The target is a sensor histidine kinase from Actinomycetes.

Target sequence: MADSGLDVTLTGEVPRDAGPAVQRAAYRTVQEALTNVRKHAPGSTVEVAFRRCGSAVEVTVANTVGLHPALGLPSARHGLIGLRERAEQLGGALSHGPTPDGGYLLHVRLPLHRAVHGP

Starting minibinder: PSILERLEAFVKEIEKVGEDVYNNSPPGEDPDTIRERQDEEQGKLMEKNADFIKEAADSDEIYGSANARLILKFLMIPSHLEVYLELKAAQQ

Predicted complex (target, then binder):
């Protein structure tokens, strides 16, 4: 079911054995990505995907090219820089970039638990 | 009521506002105009409930729920509210 102004689909779920910090980071990634899509690509279609990959969860948010002009609003305070910092604090990583079809892809990998051993 | 029960009720209330705007729109009205009106009316409701939305967004209870569809619907609400408030402020 499309919400007003943004058609979002969901595949998968955050693994239930992920700790609270990982669950929050995964969902916060989606929330921030959706905010950026609303500002910069209104009218686009968005796919949100959660996938378990070994001992990590991968979060993907991909949008198509916007159907309407960008809103001209600044990025959220925490933007991509904040998302990357949070992912790295959990031992994960963030990548992002434009797609060949004019859309955008955000990908975050979060280990399901932090490594507790030093070198 | 639990925060999940309150959230489910709120999501239904948001959806009903959108349905009411659609159902009360003139036949043949431009879909983008209807969508803008839906966004406006839903934004007003979200602004009125901003304290609850913040409470829900900060709750571990929601993020641990098995109801992925409800969580996705909820994630769209803080996103919508943020853009609504920024647009409103920019019109000063």
């Amino acid at each position: 079911m499309a919400d007003s102004g943004l058609d979002v689909t969901l595949t998968g779920e955050v693994p239930r054995d992920a700790g609270p910090a990982v669950q929050r980071a995964a969902y916060r990634t989606v929330q921030e990505a959706l905010t950026n899509v609303r500002k910069h690509a209104p009218g686009s279609t968005v796919e949100v995907a959660f996938r378990r990959c070994g001992s990590a969860v991968e979060v993907t948010v991909a949008n198509t090219v916007g159907l309407h002009p960008a809103l001209g609003l600044p990025s959220a305070r925490h933007g991509l820089i904040g998302l990357r910092e949070r992912a790295e604090q959990l031992g994960g990583a963030l990548s992002h970039g434009p797609t060949p079809d004019g859309g955008y892809l955000l990908h975050v990998r979060l280990p399901l638990h932090r490594a507790v051993h030093g070198p | 009521p639990s925060i999940l029960e309150r959230l489910e009720a709120f999501v239904k209330e948001i959806e009903k506002v959108g349905e009411d705007v659609y159902n009360n729109s003139p036949p043949g009205e431009d879909p983008d105009t209807i969508r803008e009106r839906q966004d406006e009316e839903q934004g007003k409701l979200m602004e009125k409930n901003a304290d609850f939305i913040k409470e829900a967004a900060d709750s571990d209870e929601i993020y641990g729920s098995a109801n992925a569809r409800l969580i996705l619907k909820f994630l769209m609400i803080p996103s919508h509210l943020e853009v609504y408030l920024e647009l409103k402020a920019a019109q000063q």

All structures here, and all verdicts on whether binding rises, falls or holds steady, are computed rather than measured.

The first mutant is M76→L, in binder helix 4. The methionine lies against the target's D3 and V8, and its backbone hydrogen-bonds to R38. Predicted binding is essentially unchanged, so the starting design stays. Leucine keeps the backbone bond and touches target L34 instead, perhaps trading one hydrophobic contact for another.

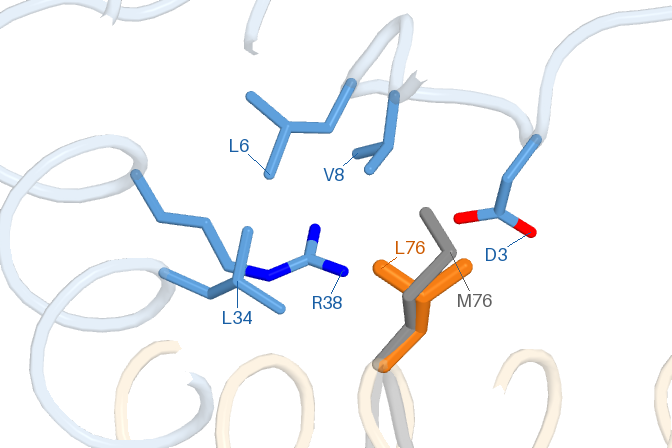
M76→L, with the old side chain gray, the new one orange, and target residues including V8, L34 and R38 blue. Here and below, any dashes link polar atoms that lie close in one sampled model; some don't hold up in repeat predictions, and the text doesn't count them.

Next comes D58→Q/E86→R. In helix 2, the D58 backbone hydrogen-bonds to target R24; in helix 4, E86 forms a salt bridge with target K39 and touches L73. The modelled interaction gets much weaker, with no reliable bound arrangement. Arginine may repel K39, though either substitution could be responsible.

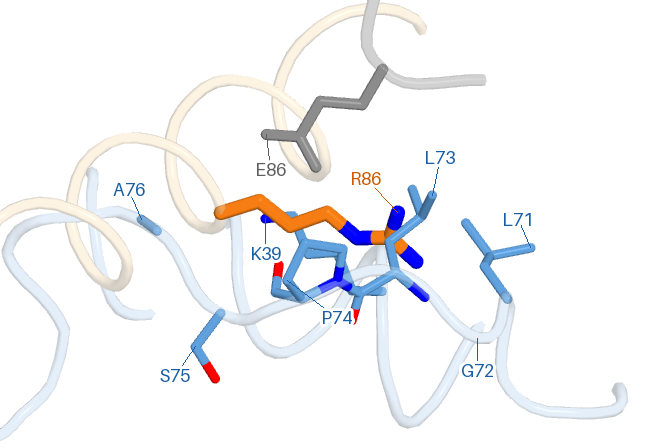
E86→R overlaid on the earlier pose, near target K39 and L73.

D60→E lengthens a helix 3 side chain that forms a salt bridge with target R24. Predicted binding drops sharply, and the binder's placement becomes uncertain. Since the charge is preserved, the site probably depends on aspartate's shorter reach.

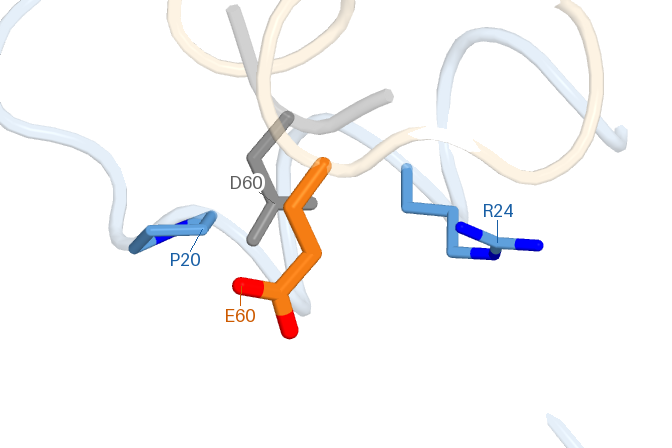
D60→E beside target P20 and R24.

L72→V/L75→G changes two helix 4 leucines: the first rests on target V8 and L10, the second on Y27, V30 and Q31. Predicted binding is greatly reduced, and no dependable complex emerges. The smaller residues likely leave this largely hydrophobic surface uncovered, and glycine may also loosen the helix.

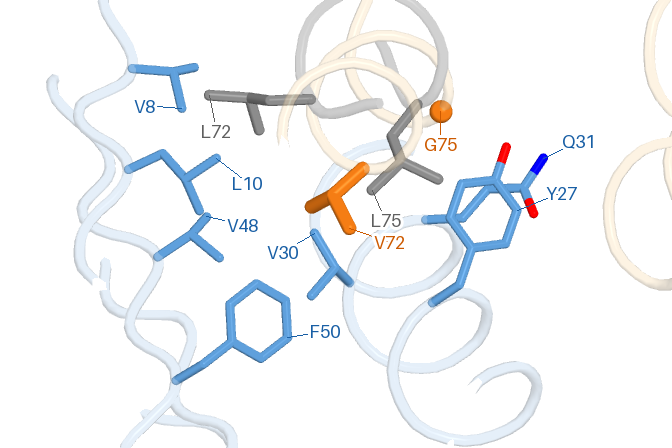
L72→V/L75→G facing target V8, L10, Y27, V30 and Q31.

E86→Y replaces only the glutamate that meets target K39 and L73. The modelled interaction becomes far weaker. Tyrosine touches target L73 and P74 and hydrogen-bonds to the G72 backbone, but the salt bridge disappears, along with some contacts elsewhere. Together with the arginine mutant, this suggests that negative charge matters here.

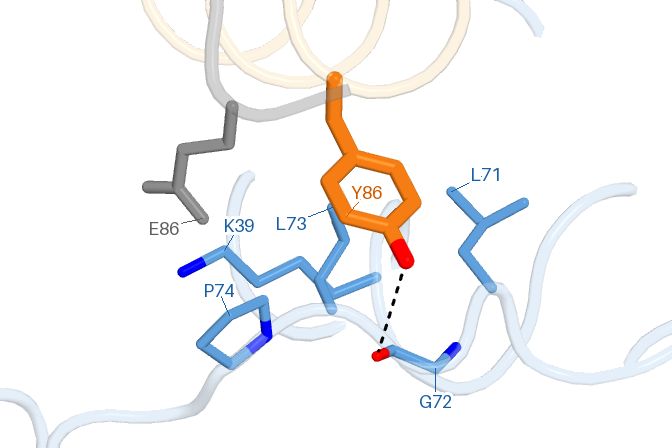
E86→Y with target K39, G72, L73 and P74.

In helix 1, E15→D shortens a residue with no consistent target contact. Predicted binding holds steady, and the substitution is not kept. Aspartate sits near the like-charged target D3, while binder D32 gains a hydrogen bond to target H68; these effects may be small or may cancel.

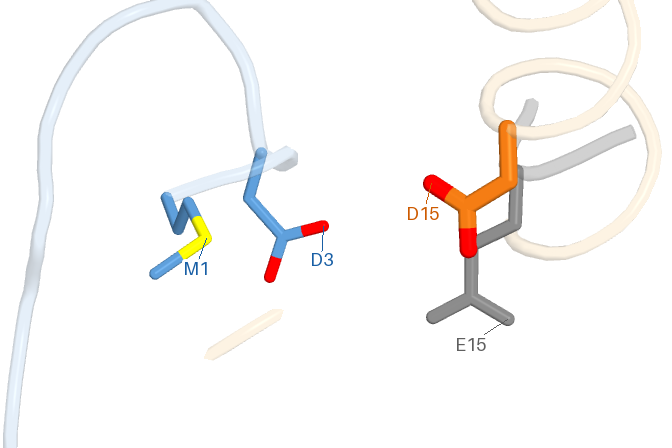
E15→D near target M1 and D3.

Y63→I removes the helix 3 aromatic ring that leans on target R24 and Y27. The result is a large loss of predicted binding, without a trustworthy pose. Branched isoleucine presumably cannot reproduce the ring's flat packing surface.

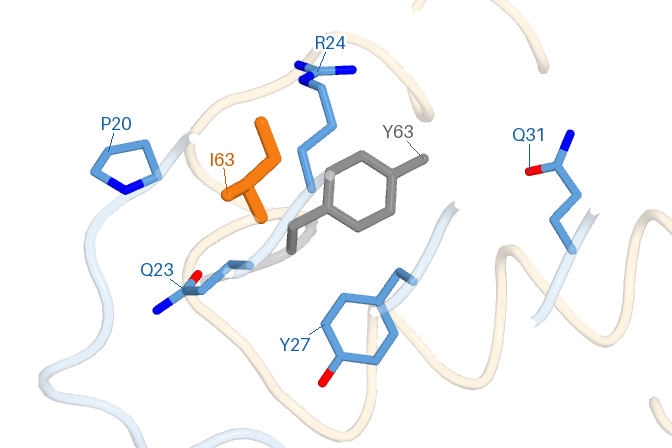
Y63→I overlaid on the earlier pose, by target R24 and Y27.

S79→Q alters a helix 4 serine that nestles against target L34 and T35 and hydrogen-bonds to T35 and R38. The modelled interaction gets weaker. Of those partners, glutamine retains only T35, and the binder shifts, suggesting there is little room for a longer side chain.

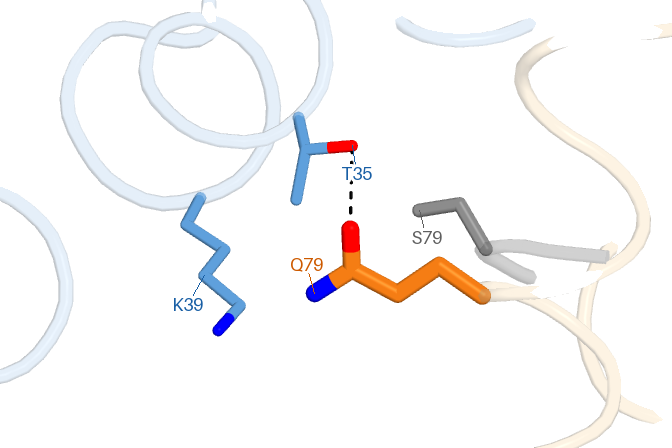
S79→Q near target T35 and K39, with the old binder overlaid on the new pose.

D60→R/E82→N replaces two acids: D60 pairs with target R24, while E82, in helix 4, pairs with target K39 and touches T35. Predicted binding falls steeply, leaving the docking unresolved. Losing both salt bridges and placing a positive charge beside R24 is a plausible cause.

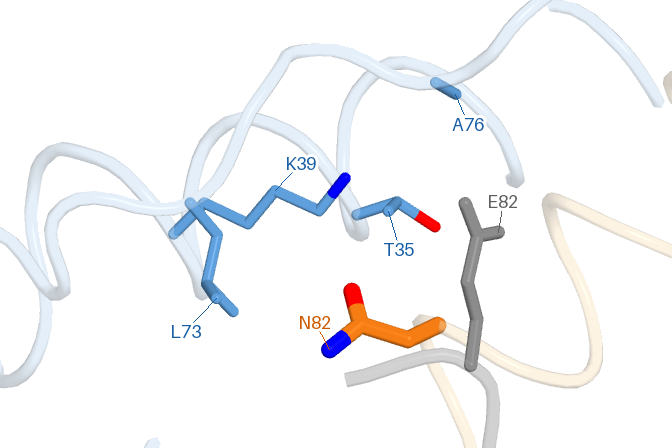
E82→N overlaid on the earlier pose, near target T35 and K39.

S59→D/Y63→H changes a loop serine that grazes target R24 and the tyrosine lying on R24 and Y27. The modelled interaction is much weaker and yields no credible placement. Histidine's smaller, more polar ring may pack poorly, although the added acid could also contribute.

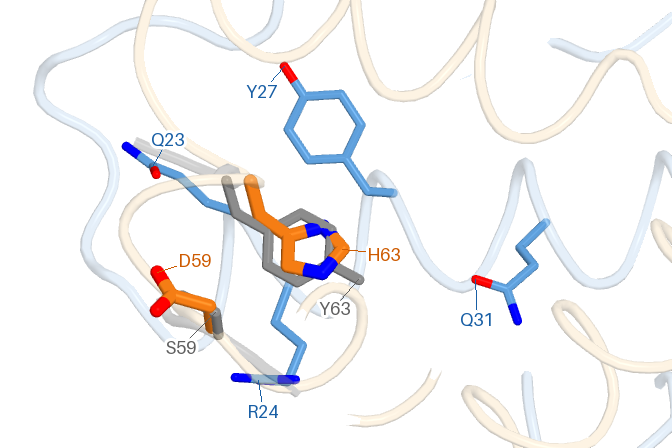
S59→D/Y63→H overlaid on the earlier pose, by target R24 and Y27.

R35→P/Y63→R alters that tyrosine again, along with a helix 2 arginine that touches target S4 and G5 and hydrogen-bonds to H68. Predicted binding is severely reduced, and new contacts cannot be assigned. Proline may disrupt the helix, and arginine at 63 may repel target R24.

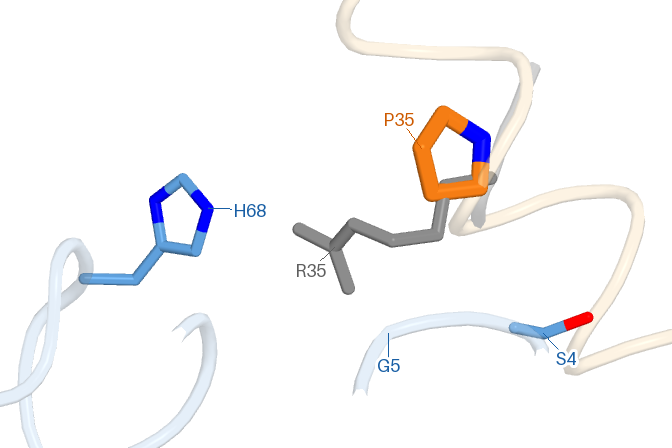
R35→P overlaid on the earlier pose, with target S4, G5 and H68.

Y63→D/L72→F changes both the ring against target R24 and Y27 and the leucine against V8 and L10. The modelled interaction weakens greatly, with no settled binding mode. Aspartate likely forfeits the ring's packing, while phenylalanine might crowd its own site.

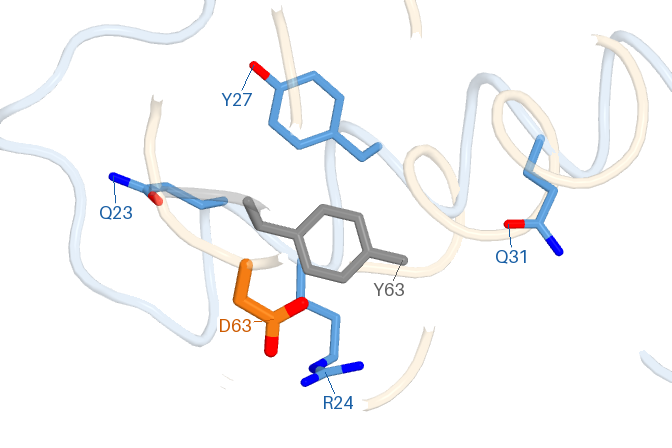
Y63→D overlaid on the earlier pose, near target R24 and Y27.

Y63→F/M76→I takes the hydroxyl off the same ring and replaces the methionine beside target D3 and V8. Predicted binding is greatly improved, making this the best design so far. F63 touches target P20 and Q23 as well as R24 and Y27, and I76 rests on V8. Elsewhere, binder I71 moves from target Y27 to L10, binder F74 meets Y27, and binder K73 forms a salt bridge with target D3. A less polar ring and a compact branched residue may seat the helices better, but neither is tested alone.

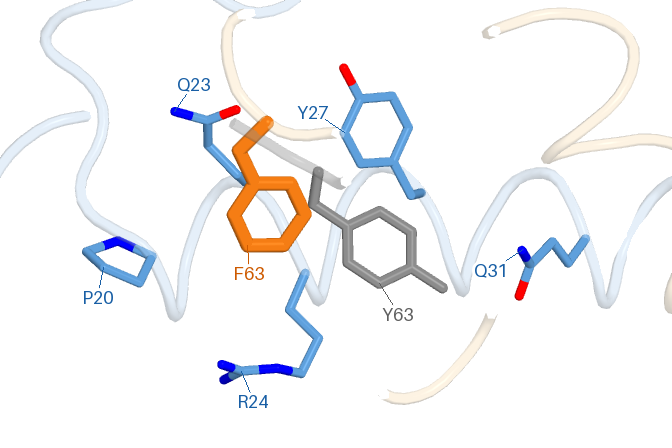
Y63→F among target P20, Q23, R24 and Y27.

On this new background, P78→L replaces a helix 4 proline that only brushes target Q31. The modelled interaction gets stronger, and this mutant becomes the best design so far. Leucine packs against Q31 and binder I71 regains target Y27, although F63 loses its contacts with P20 and Q23. The gain may come from a more regular helix as well as from added packing.

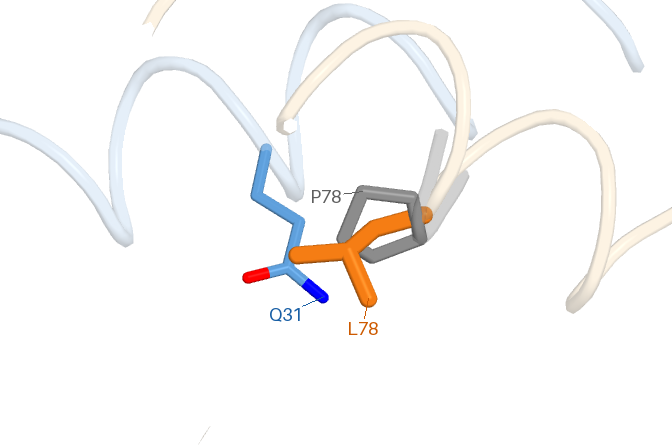
P78→L beside target Q31.

S79→K revisits the serine tucked against target L34, T35 and R38. Predicted binding plunges, and the binder cannot be placed reliably. As with glutamine, length is a likely problem, here compounded by positive charge near R38.

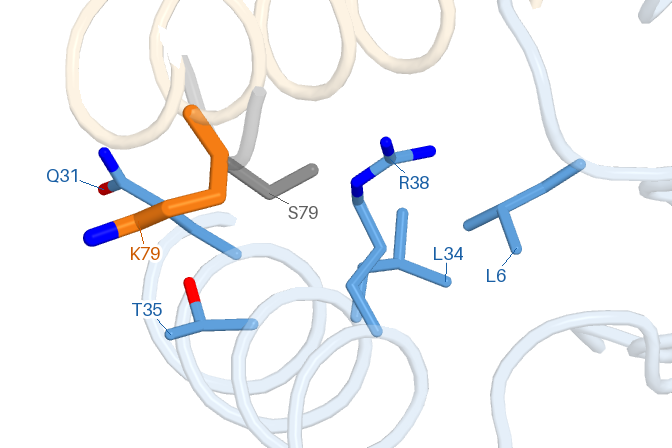
S79→K with target L34, T35 and R38.

A66→D/L78→A changes a loop alanine in marginal contact with target E13 and R16, plus the leucine on Q31. Predicted binding stays about level, so neither substitution is carried forward. D66 forms a salt bridge with R16, and A78 still touches Q31. Either a helix-friendly residue suffices at 78, or the new bridge offsets some lost packing.

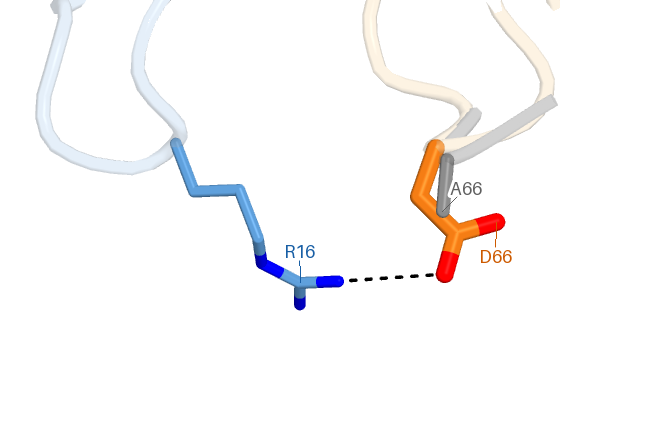
A66→D beside target R16.

G64→W/A66→N alters that loop alanine and a helix 3 glycine whose backbone hydrogen-bonds to target R16. Predicted binding is reduced. W64 reaches target P20 and N66 hydrogen-bonds to R16, but the glycine's bond is gone, as is one from binder A57 to target R24. The added bulk may disturb these backbone contacts.

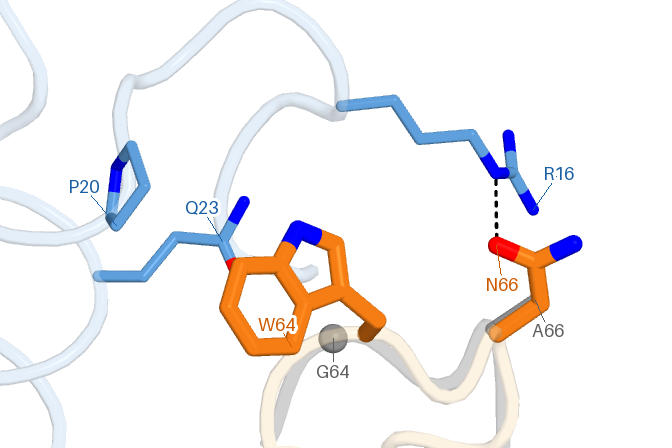
G64→W/A66→N near target R16, P20 and Q23.

A57→Y/V83→Q replaces a helix 2 alanine whose backbone bonds to target R24 and a helix 4 valine lying against target R38 and K39. A far weaker modelled interaction results. Y57 adds a hydrogen bond to target Q31, and Q83 one to the R38 backbone, but Q83 leaves K39 and binder E82 loses target T35. These contacts do not readily explain so large a drop.

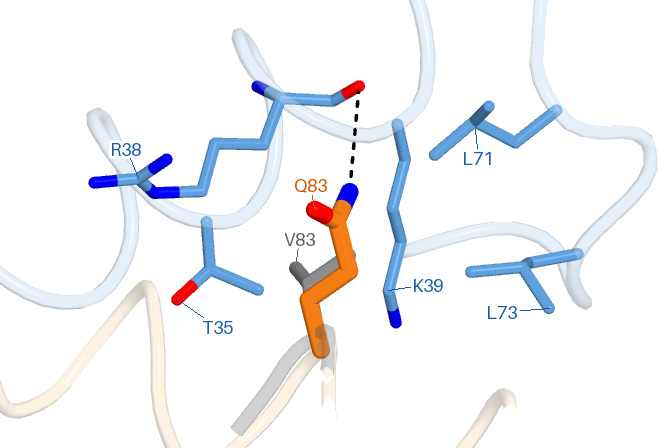
V83→Q among target T35, R38, K39 and L71.

The best design overall carries Y63→F/M76→I/P78→L, and its predicted binding is much stronger than that of the starting design.

Final sequence: PSILERLEAFVKEIEKVGEDVYNNSPPGEDPDTIRERQDEEQGKLMEKNADFIKEAADSDEIFGSANARLILKFLIILSHLEVYLELKAAQQ

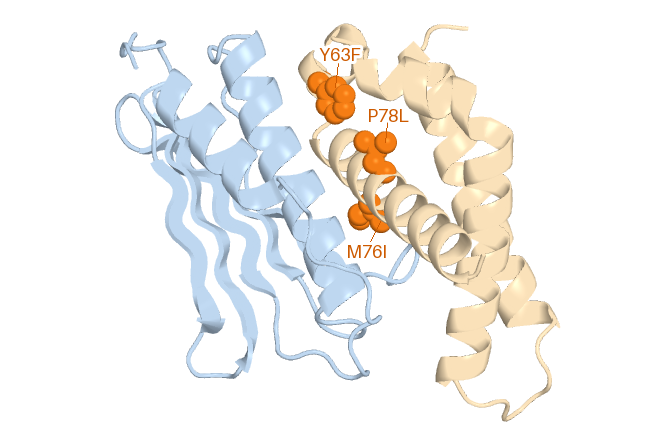
The final complex, with the target pale blue, the binder pale orange and the substituted side chains as orange spheres.

Against this target, the predictions favor a helix 4 with a largely hydrophobic face: binder I71, L72, L75 and I76 cover target V8, L10, Y27 and V30, while binder V83 and L87 extend along target R38, K39, L71 and L73. Within that helix, they favor a small serine at 79 and a helix-forming residue such as leucine over proline at 78. In helix 3, position 63 does best with a six-membered aromatic ring against target R24 and Y27, particularly phenylalanine when combined with I76.

Acids flank this packing, with binder D60 paired to target R24 and binder E86 to target K39, while the backbones of binder A57, D58 and G64 engage target R24 and R16. The predictions argue against lengthening D60 or S79, removing those acids, putting aliphatic or strongly polar residues at 63, or shrinking L72 and L75 together. Extra hydrogen bonds are no guarantee of stronger modelled binding when existing contacts are lost in exchange.